# Fitting a nanobody to the helices and loop of a 2'-5' RNA ligase superfamily protein

A binder that covers a mixed surface must shield its nonpolar patches from water while finding partners for the charges and backbone groups it buries. The site on this target, a 2'-5' RNA ligase superfamily protein from Sphingobacterium, poses that problem: its helices carry acidic, basic and aliphatic side chains next to a stretch of loop.

Target sequence: MKKYSMVIYPYTLVKEIMQIKQELKALVGWYHSVHAEAHFTICEFFADEDDLLQIKEEVTNLITKWRKQIIRFESFDSYEGGAFYLKPDEPSNIYLEELFKSIGYKVKAIIPNAYVCTSPHLSIGRKLDKNKLSIAKKTFTSYASSFLCDGVVLREFNPNKRQYELKECIKF

Starting nanobody (VHH): QVQLVESGGGLVQAGGSLRLSCAASGFTDGNRLMAWYRQAPGKEREWVAAIIGDGDITKYADSVKGRFTISRDNAKNTVYLQMNSLKPEDTAVYYCYVRSSRLYWGQGTQVTVSA

Predicted complex (target, then binder):
Amino acid sequence: MKKYSMVIYPYTLVKEIMQIKQELKALVGWYHSVHAEAHFTICEFFADEDDLLQIKEEVTNLITKWRKQIIRFESFDSYEGGAFYLKPDEPSNIYLEELFKSIGYKVKAIIPNAYVCTSPHLSIGRKLDKNKLSIAKKTFTSYASSFLCDGVVLREFNPNKRQYELKECIKF
Amino acid sequence: QVQLVESGGGLVQAGGSLRLSCAASGFTDGNRLMAWYRQAPGKEREWVAAIIGDGDITKYADSVKGRFTISRDNAKNTVYLQMNSLKPEDTAVYYCYVRSSRLYWGQGTQVTVSA
């Protein structure tokens, strides 16, 4: 049994979003996820080798003909538990919700207890205390950039390094 | 079209002062962070100071606290960096940075502090 995630990387925005994370660090100091590479989490699950191969096949068959789409951001948002994140605009959110639901259905058919994200978002920081979150919300309000969504990345969690590592890219 | 124009750089002896200015124009969106970064030859660009909103929050890198002051004139959409007690290690190209809905960098202004 190993832990896996499927994510979307906004390849052309990675440097820009990492700059935003470093701006926040300059203002509030260190916070959880400050060094994490920008991504959308689709799902997380535990699987053995046989189940993983079945998941990869089902997801690949689903998404290799999936329509590519430009994802546009509109704003930052937050949750009182200390999450600070980027929100896609409404058309982009609808597209991502459909993609996430479709992949999630395939994964849950094999791994019923898999986590599937129902609200697409790109995390900037986690567990910000009230002061840090207040500064973040005041500083970061709008964001008007975009990227092409054209694939999904499968990652395997490395418990020794406490981080996910790239295992496979599945292009649309 | 967004433009950032830095000015005020130059050569100064150690212990001296300079004031950098950055005029920002062409913005069509709302709230902004304004900041200064610097890059010495052979080194990575580093953050120096930031000012948020109407100037009610300012932050400084440890290496410049007490010597540098960031301020802004909202009517002119201009950010300033007053640099006092300059040291040779402050020698760098100083870049104006503005974040709105997009990220913008100025072209840079050279500051050289001689011993």

All structures and binding outcomes here come from computation, not experiment. Residues are numbered sequentially along each chain, without an antibody numbering scheme.

At the start, the binder's CDR3 loop spans the target helix bearing Q19 and E23 and the target loop around S142. CDR1 and CDR2 meet target L27 and T139, while framework Y37 and W47 reach target Q19 and A26, respectively. Each candidate is made from the incumbent, the best design so far, and compared with it.

## The target's loop edge

Q: What happens with N31R/S101G, which puts arginine in CDR1 and glycine in CDR3?

A: Predicted binding is sharply reduced. In the incumbent, binder N31 hydrogen-bonds to the backbone of target K138, while S101 rests on target S142 and pairs its backbone with target A144. The candidate cannot be placed reliably. Arginine may be repelled by the nearby lysine, and glycine may loosen CDR3, but the two effects cannot be separated.

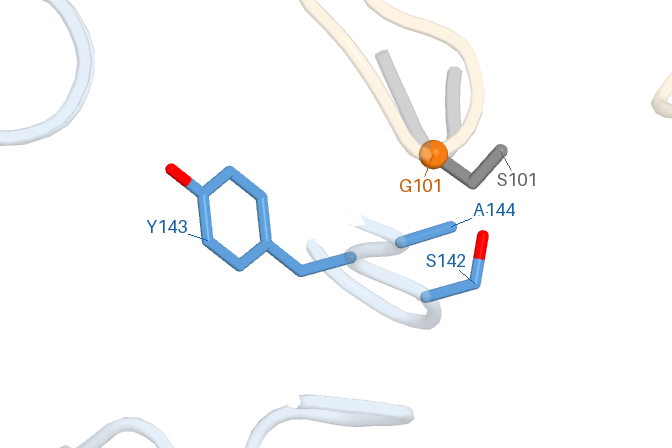
S101G near target S142, Y143 and A144, with the old side chain in gray, the new in orange and target residues in blue. Here and below, any dashes link polar atoms that lie close in one sampled model; a bond that most other predictions lack is treated as absent in the text.

Q: How does S101K, a lysine at the same CDR3 position, fare alone?

A: Predicted binding is essentially unchanged, and the starting design stays. K101 keeps both the contact with target S142 and the backbone bond to A144, while binder R102 gains packing against target S145. A bond between backbones needs no particular side chain, which may explain the tolerance.

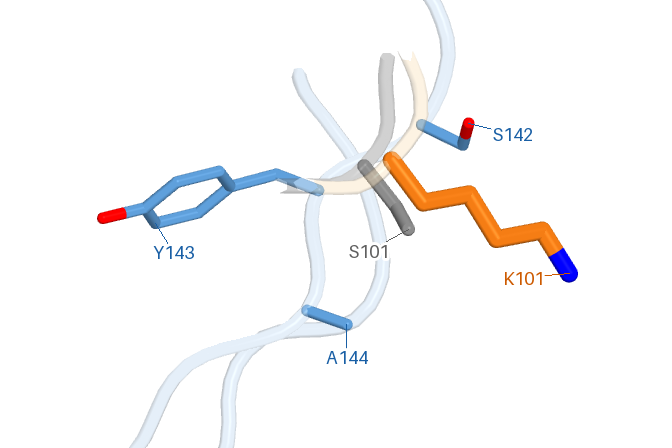
S101K beside target S142, Y143 and A144.

Q: What about S101R/R102E, which shifts CDR3's arginine by one position and adds an acid?

A: The pair is computed to be unfavorable. Binder R102 originally lies against target A144 and hydrogen-bonds to S145, next to the backbone pairing made by S101. No dependable arrangement emerges for the candidate. Since position 101 accepts lysine, the charge reversal near target E16 is a reasonable suspect, though it is not isolated.

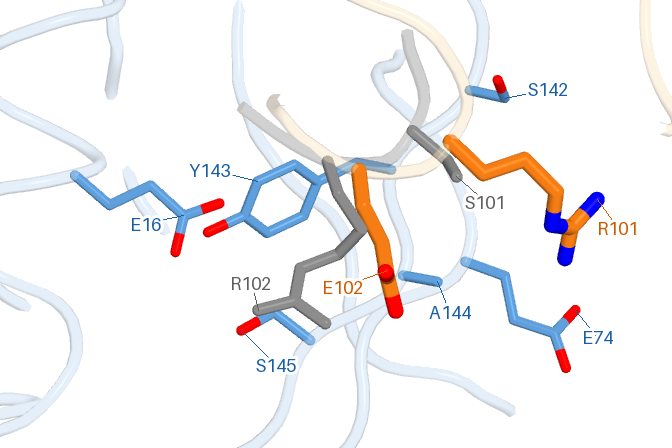
S101R/R102E among target E16, E74, S142, Y143, A144 and S145.

## CDR2 and the helical face

Q: What does I52R, an exchange of hydrocarbon for charge in CDR2, do?

A: The modelled interface deteriorates severely. Binder I52 sits against target L27 and T139, whereas the arginine variant has no trustworthy placement. A long, charged side chain probably suits this spot poorly, because it must shed water beside a leucine and approach the like charge of target K138.

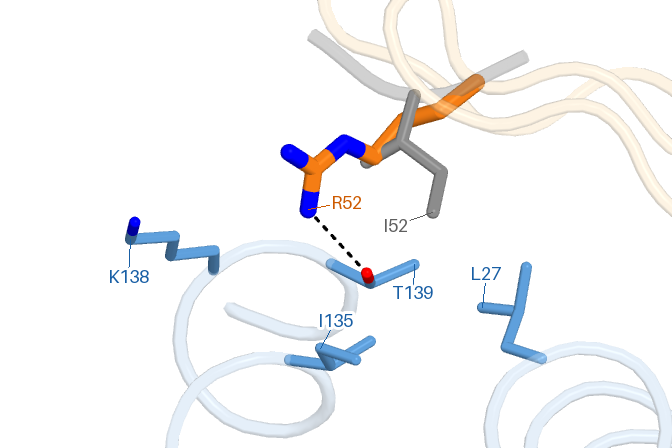
I52R with target L27, I135, K138 and T139.

Q: And D56A, which takes an acid out of CDR2?

A: By the model, the candidate is about as likely to bind as the incumbent, and it is not kept. Neither side chain holds a lasting contact with the target. Elsewhere, binder Y97 gains a hydrogen bond to target Q19, R99 exchanges its contacts with target T139 for packing against I20, and R102 slips off target A144. These shifts may roughly cancel.

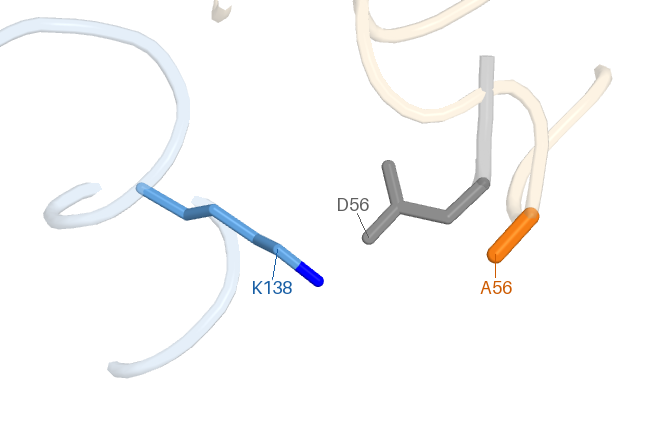
D56A near target K138.

## CDR3 around target E23

Q: Suppose Y97S/R99Y moves the tyrosine along CDR3 and removes an arginine?

A: Predicted binding stays about level, so the incumbent remains. Originally, binder Y97 lies on target Q19 and E23 and hydrogen-bonds to that glutamate. R99 forms a salt bridge with target E23, rests against T139 and F140, and bonds to the T139 backbone.

In the candidate, S97 only grazes target E23, but Y99 covers target I20 and F140 and hydrogen-bonds to the S142 backbone. Binder Y37 takes up a hydrogen bond to E23. One network appears to substitute for another.

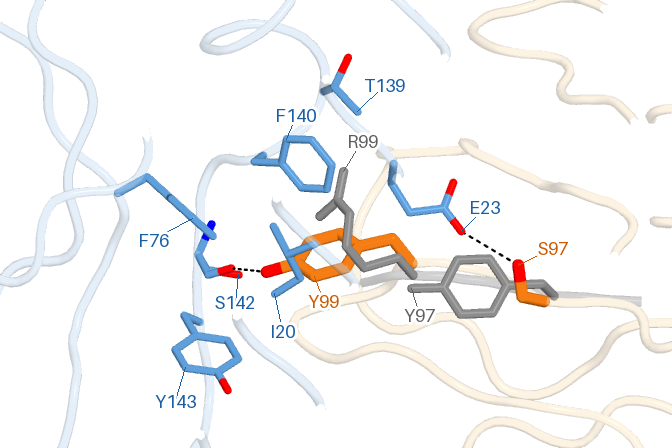
Y97S/R99Y amid target I20, E23, F76, T139, F140, S142 and Y143.

Q: What follows from R99N, a short, neutral amide in CDR3?

A: This edit is predicted to impair binding greatly. The complex becomes too uncertain to assign new contacts. Asparagine cannot form the salt bridge with target E23, and it probably lacks the reach to cover target F140.

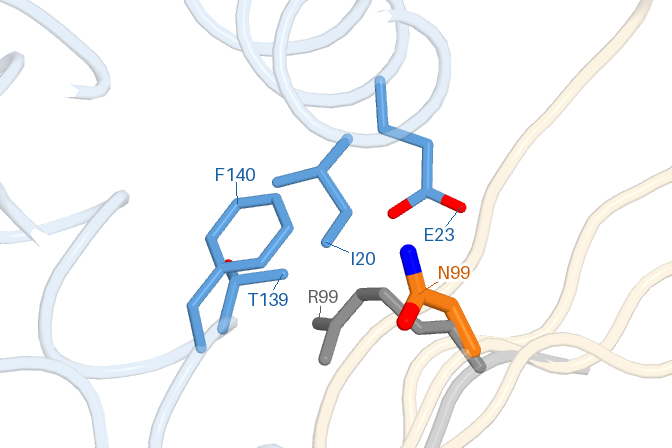
R99N laid onto the earlier design's pose, with target I20, E23, T139 and F140.

Q: How does R99L, a nonpolar choice at that position, compare with the incumbent?

A: It is far less likely to bind, by the model, and no reliable pose is found. Leucine might suit target I20 and F140, but its side chain cannot hydrogen-bond to E23 or the target backbone. Arginine and tyrosine both combine reach with a polar tip, which may be what this position needs.

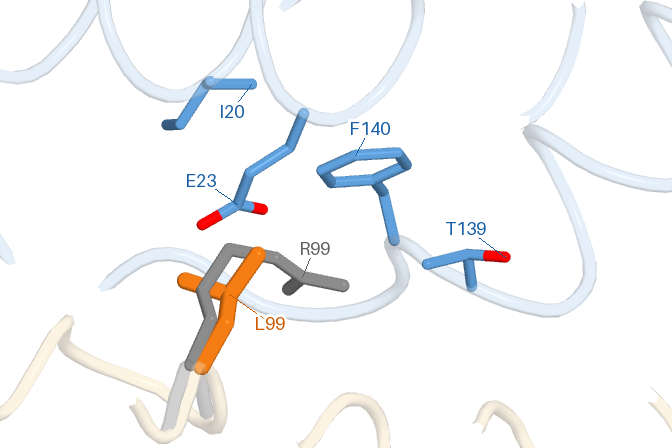
R99L overlaid on the earlier design's pose, near target I20, E23, T139 and F140.

## CDR1 and the length of CDR3

Q: What comes of N31D/S101A, with an acid in CDR1 and a methyl side chain in CDR3?

A: Predicted binding is improved, and this candidate becomes the incumbent. D31 loses the asparagine's hydrogen bond to the backbone of target K138 and only brushes K138 and T141. A101 preserves the contact with target S142 and the backbone pairing with A144.

The contacts do not explain the gain. Aspartate may complement the lysine's charge, or alanine may steady CDR3, but neither edit can take sole credit.

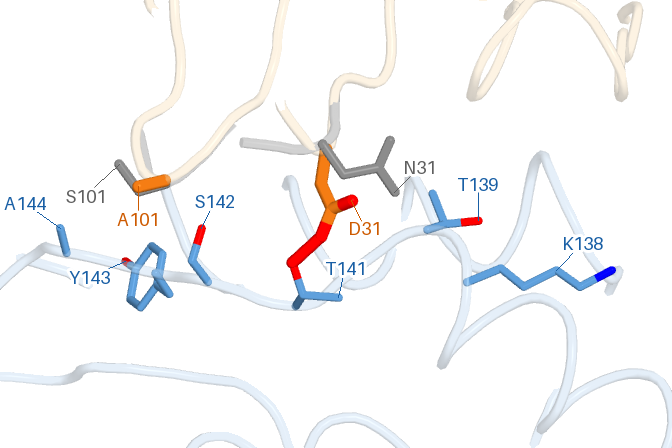
N31D/S101A with target K138, T139, T141, S142, Y143 and A144.

Q: On this background, what is the effect of Y97S/R99S, a pair of serines in CDR3?

A: The combination is computed to be strongly unfavorable. It removes the tyrosine and arginine that engage target E23, and the binder's position becomes uncertain. Y97S is tolerated alongside Y99, so the lack of a large residue at 99 is the likelier cause, although those candidates also differ at 31 and 101.

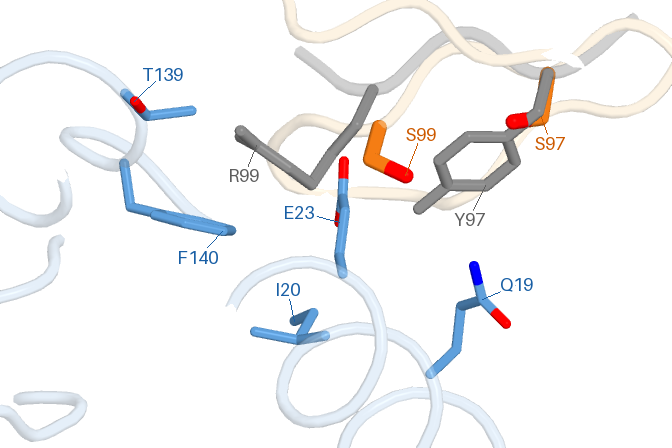
Y97S/R99S laid onto the earlier design's pose, with target Q19, I20, E23, T139 and F140.

Q: Where does A101L/R102Y, with leucine and tyrosine side by side in CDR3, lead?

A: Predicted binding is greatly reduced. In the incumbent, A101 meets target S142 and both residues contact target A144, but the candidate yields no credible geometry. A branched side chain beside a ring may disturb the backbone pairing, or the lost positive charge may matter.

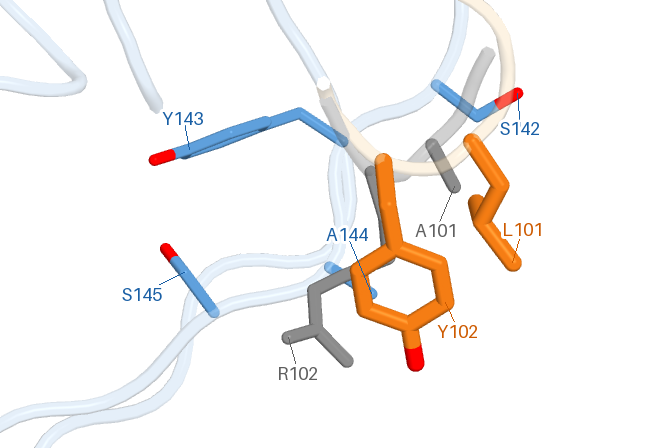
A101L/R102Y along target S142, Y143, A144 and S145.

## CDR2 and the target's I135 to T139 stretch

Q: How does the design respond to I52T/S100N, with threonine in CDR2 and asparagine in CDR3?

A: The modelled interface improves, and both edits are carried forward. T52 gives up the isoleucine's packing against target L27 and only skims T139. N100, like the serine before it, hardly meets target S142.

The new contacts arise elsewhere: binder D54 forms a salt bridge with target K138, and I57 settles against target I135. A smaller residue at 52 may let CDR2 sit differently, but a contribution from S100N cannot be excluded.

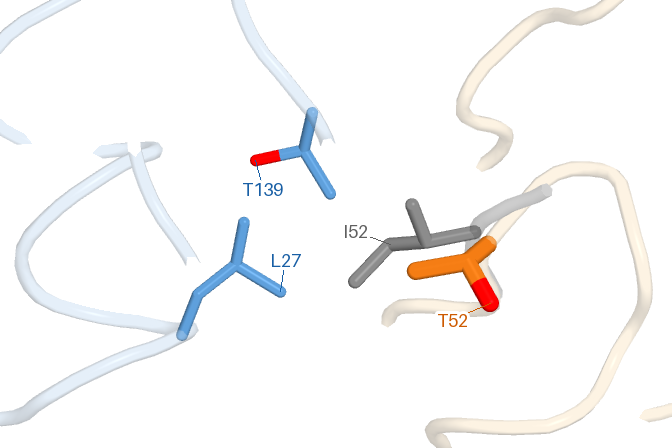
I52T beside target L27 and T139.

Q: What of T58I, which replaces a CDR2 hydroxyl with hydrocarbon?

A: It is predicted to improve binding, giving a new incumbent. Neither threonine nor isoleucine here keeps in contact with the target, so the contacts offer no explanation. An indirect effect on the shape of CDR2 is possible, since the neighbouring I57 and K59 lie against target I135 and L27, respectively.

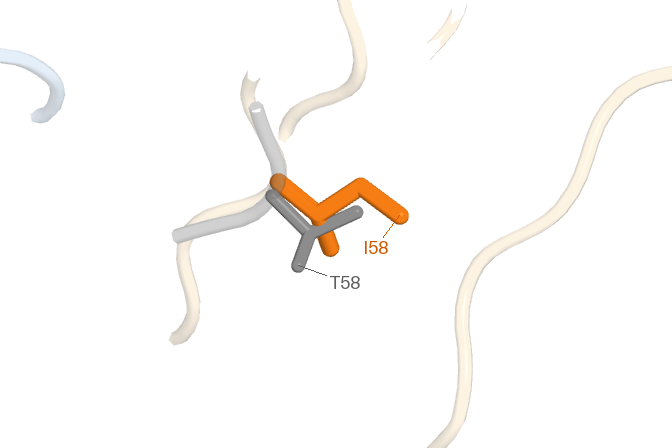
T58I, with no target residue close enough to be drawn.

## CDR3 between loop and helix

Q: What does an aromatic ring in CDR3, A101Y, bring?

A: The candidate is less likely to bind, by the model. Y101 retains the contact with target S142 and the backbone bond to A144, but loses alanine's packing against target Y143. A new salt bridge between binder R102 and target E16 does not make up the difference. Given the earlier tolerance of lysine, the ring's shape may matter more than side-chain length.

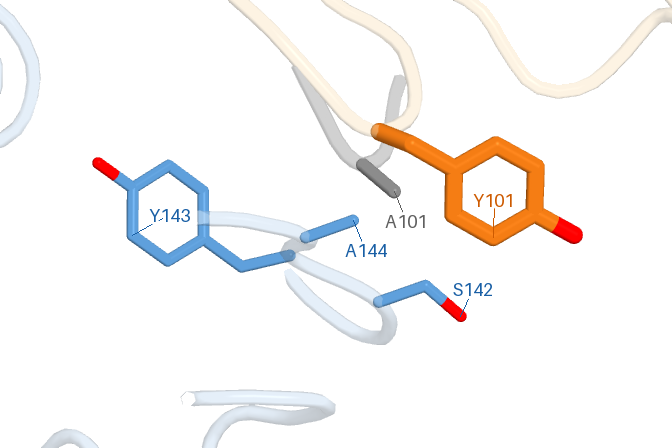
A101Y next to target S142, Y143 and A144.

Q: What if R102G/L103G turns adjacent CDR3 residues into glycine?

A: Predicted binding is reduced. R102 rests on target A144 and L103 on target E16, Q19 and I20, whereas neither glycine maintains a contact. Binder A101 also loses its packing against target Y143 and its backbone bond to A144, and R99 loses its bond to the target T139 backbone. Contacts gained by binder T52 and R99 do not compensate. The removed side chains probably help hold CDR3 in register, which flexible glycines do poorly.

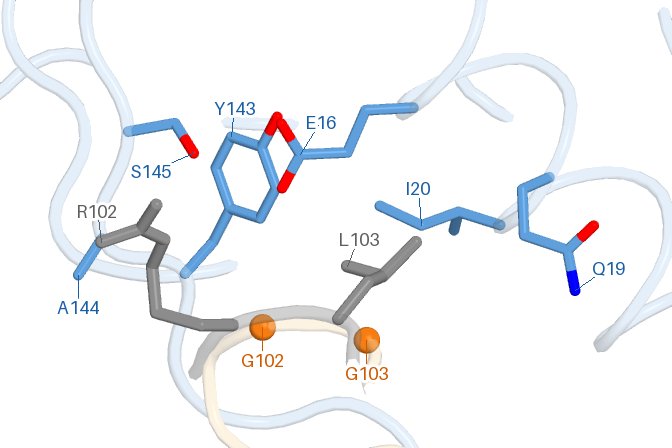
R102G/L103G with target E16, Q19, I20, Y143, A144 and S145.

Q: How does R99L in CDR3 behave in the present incumbent?

A: Once again, it is computed to be highly unfavorable. Here R99 bridges to target E23, lies against F140 and bonds to the T139 backbone, while the leucine variant cannot be positioned with confidence. The intervening gains apparently do not relieve the need for a long side chain with a polar end.

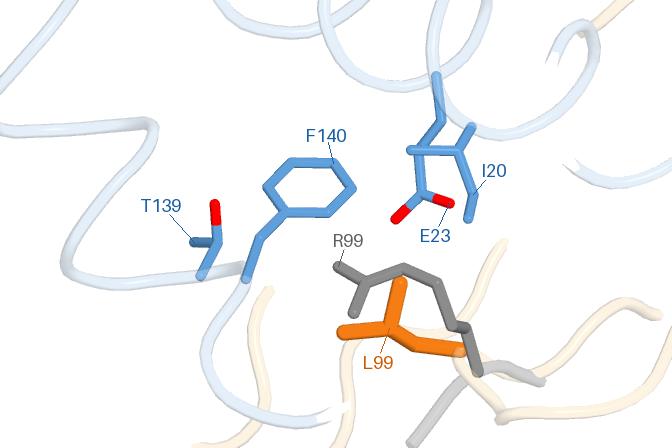
R99L superimposed on the earlier design's pose, with target I20, E23, T139 and F140.

## The flank at target L27 and I135

Q: What results from D29L/I57V, with leucine in CDR1 and a shorter branched residue in CDR2?

A: The modelled interface deteriorates sharply. Binder D29 has no persistent target contact, I57 leans on target I135, and the candidate's contacts cannot be determined. Valine may fall short of I135, or replacing aspartate with leucine may alter CDR1. The pair leaves the cause open.

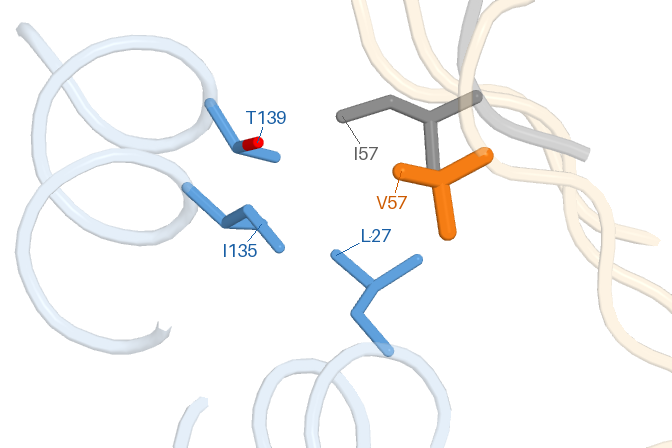
I57V near target L27, I135 and T139.

Q: And I57L/K59R, a pair of conservative exchanges in CDR2?

A: Predicted binding is practically unchanged, and the edits are not adopted. L57 still meets target I135. R59 keeps the lysine's contact with target L27, adding packing against A26 and a hydrogen bond to the L27 backbone, while binder A101 loses touch with target Y143. Extra local contacts need not improve the whole interface.

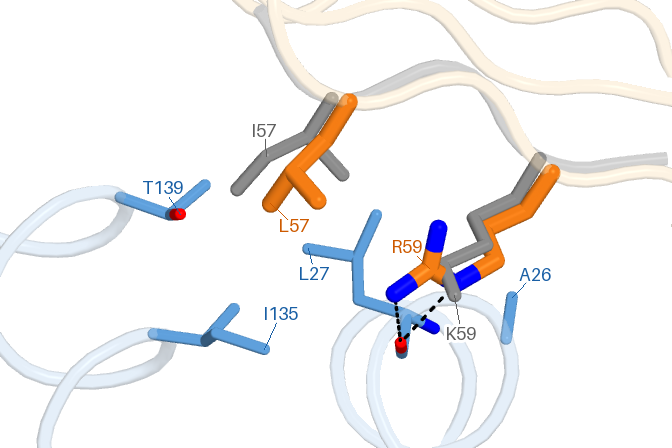
I57L/K59R with target A26, L27, I135 and T139.

## The whole interface

The best design carries N31D/I52T/T58I/S100N/S101A. By the model, it is far more likely to bind than the starting nanobody, although its interface is predicted with only moderate confidence.

Final sequence: QVQLVESGGGLVQAGGSLRLSCAASGFTDGDRLMAWYRQAPGKEREWVAAITGDGDIIKYADSVKGRFTISRDNAKNTVYLQMNSLKPEDTAVYYCYVRNARLYWGQGTQVTVSA

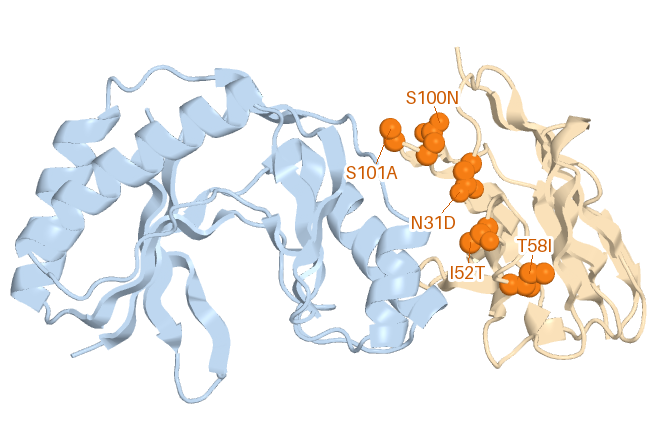
The final complex, with the target in pale blue, the binder in pale orange and side chains that differ from the start as orange spheres.

At the centre of the site, the predictions favor polar partners for target E23 together with cover for F140. Binder Y97 and R99 provide these, and tyrosine at 99 with serine at 97 is a comparable alternative on the starting background. Around them, binder L33, Y37, W47, K59, L103 and W105 line the target helix from E16 to L27.

Along the target loop, they favor backbone pairing between binder position 101 and target A144, with alanine at 101 and R102 and L103 retained. In CDR2, the favored design has a compact threonine at 52, an isoleucine at 57 against target I135, and another at 58 that appears to act indirectly. Binder D54 and D56 both form salt bridges with target K138 in the final model, although D56 is dispensable in the starting design.

The predictions argue against short or purely nonpolar side chains at binder position 99, arginine at 52, tyrosine at 101, and paired glycines at 102 and 103.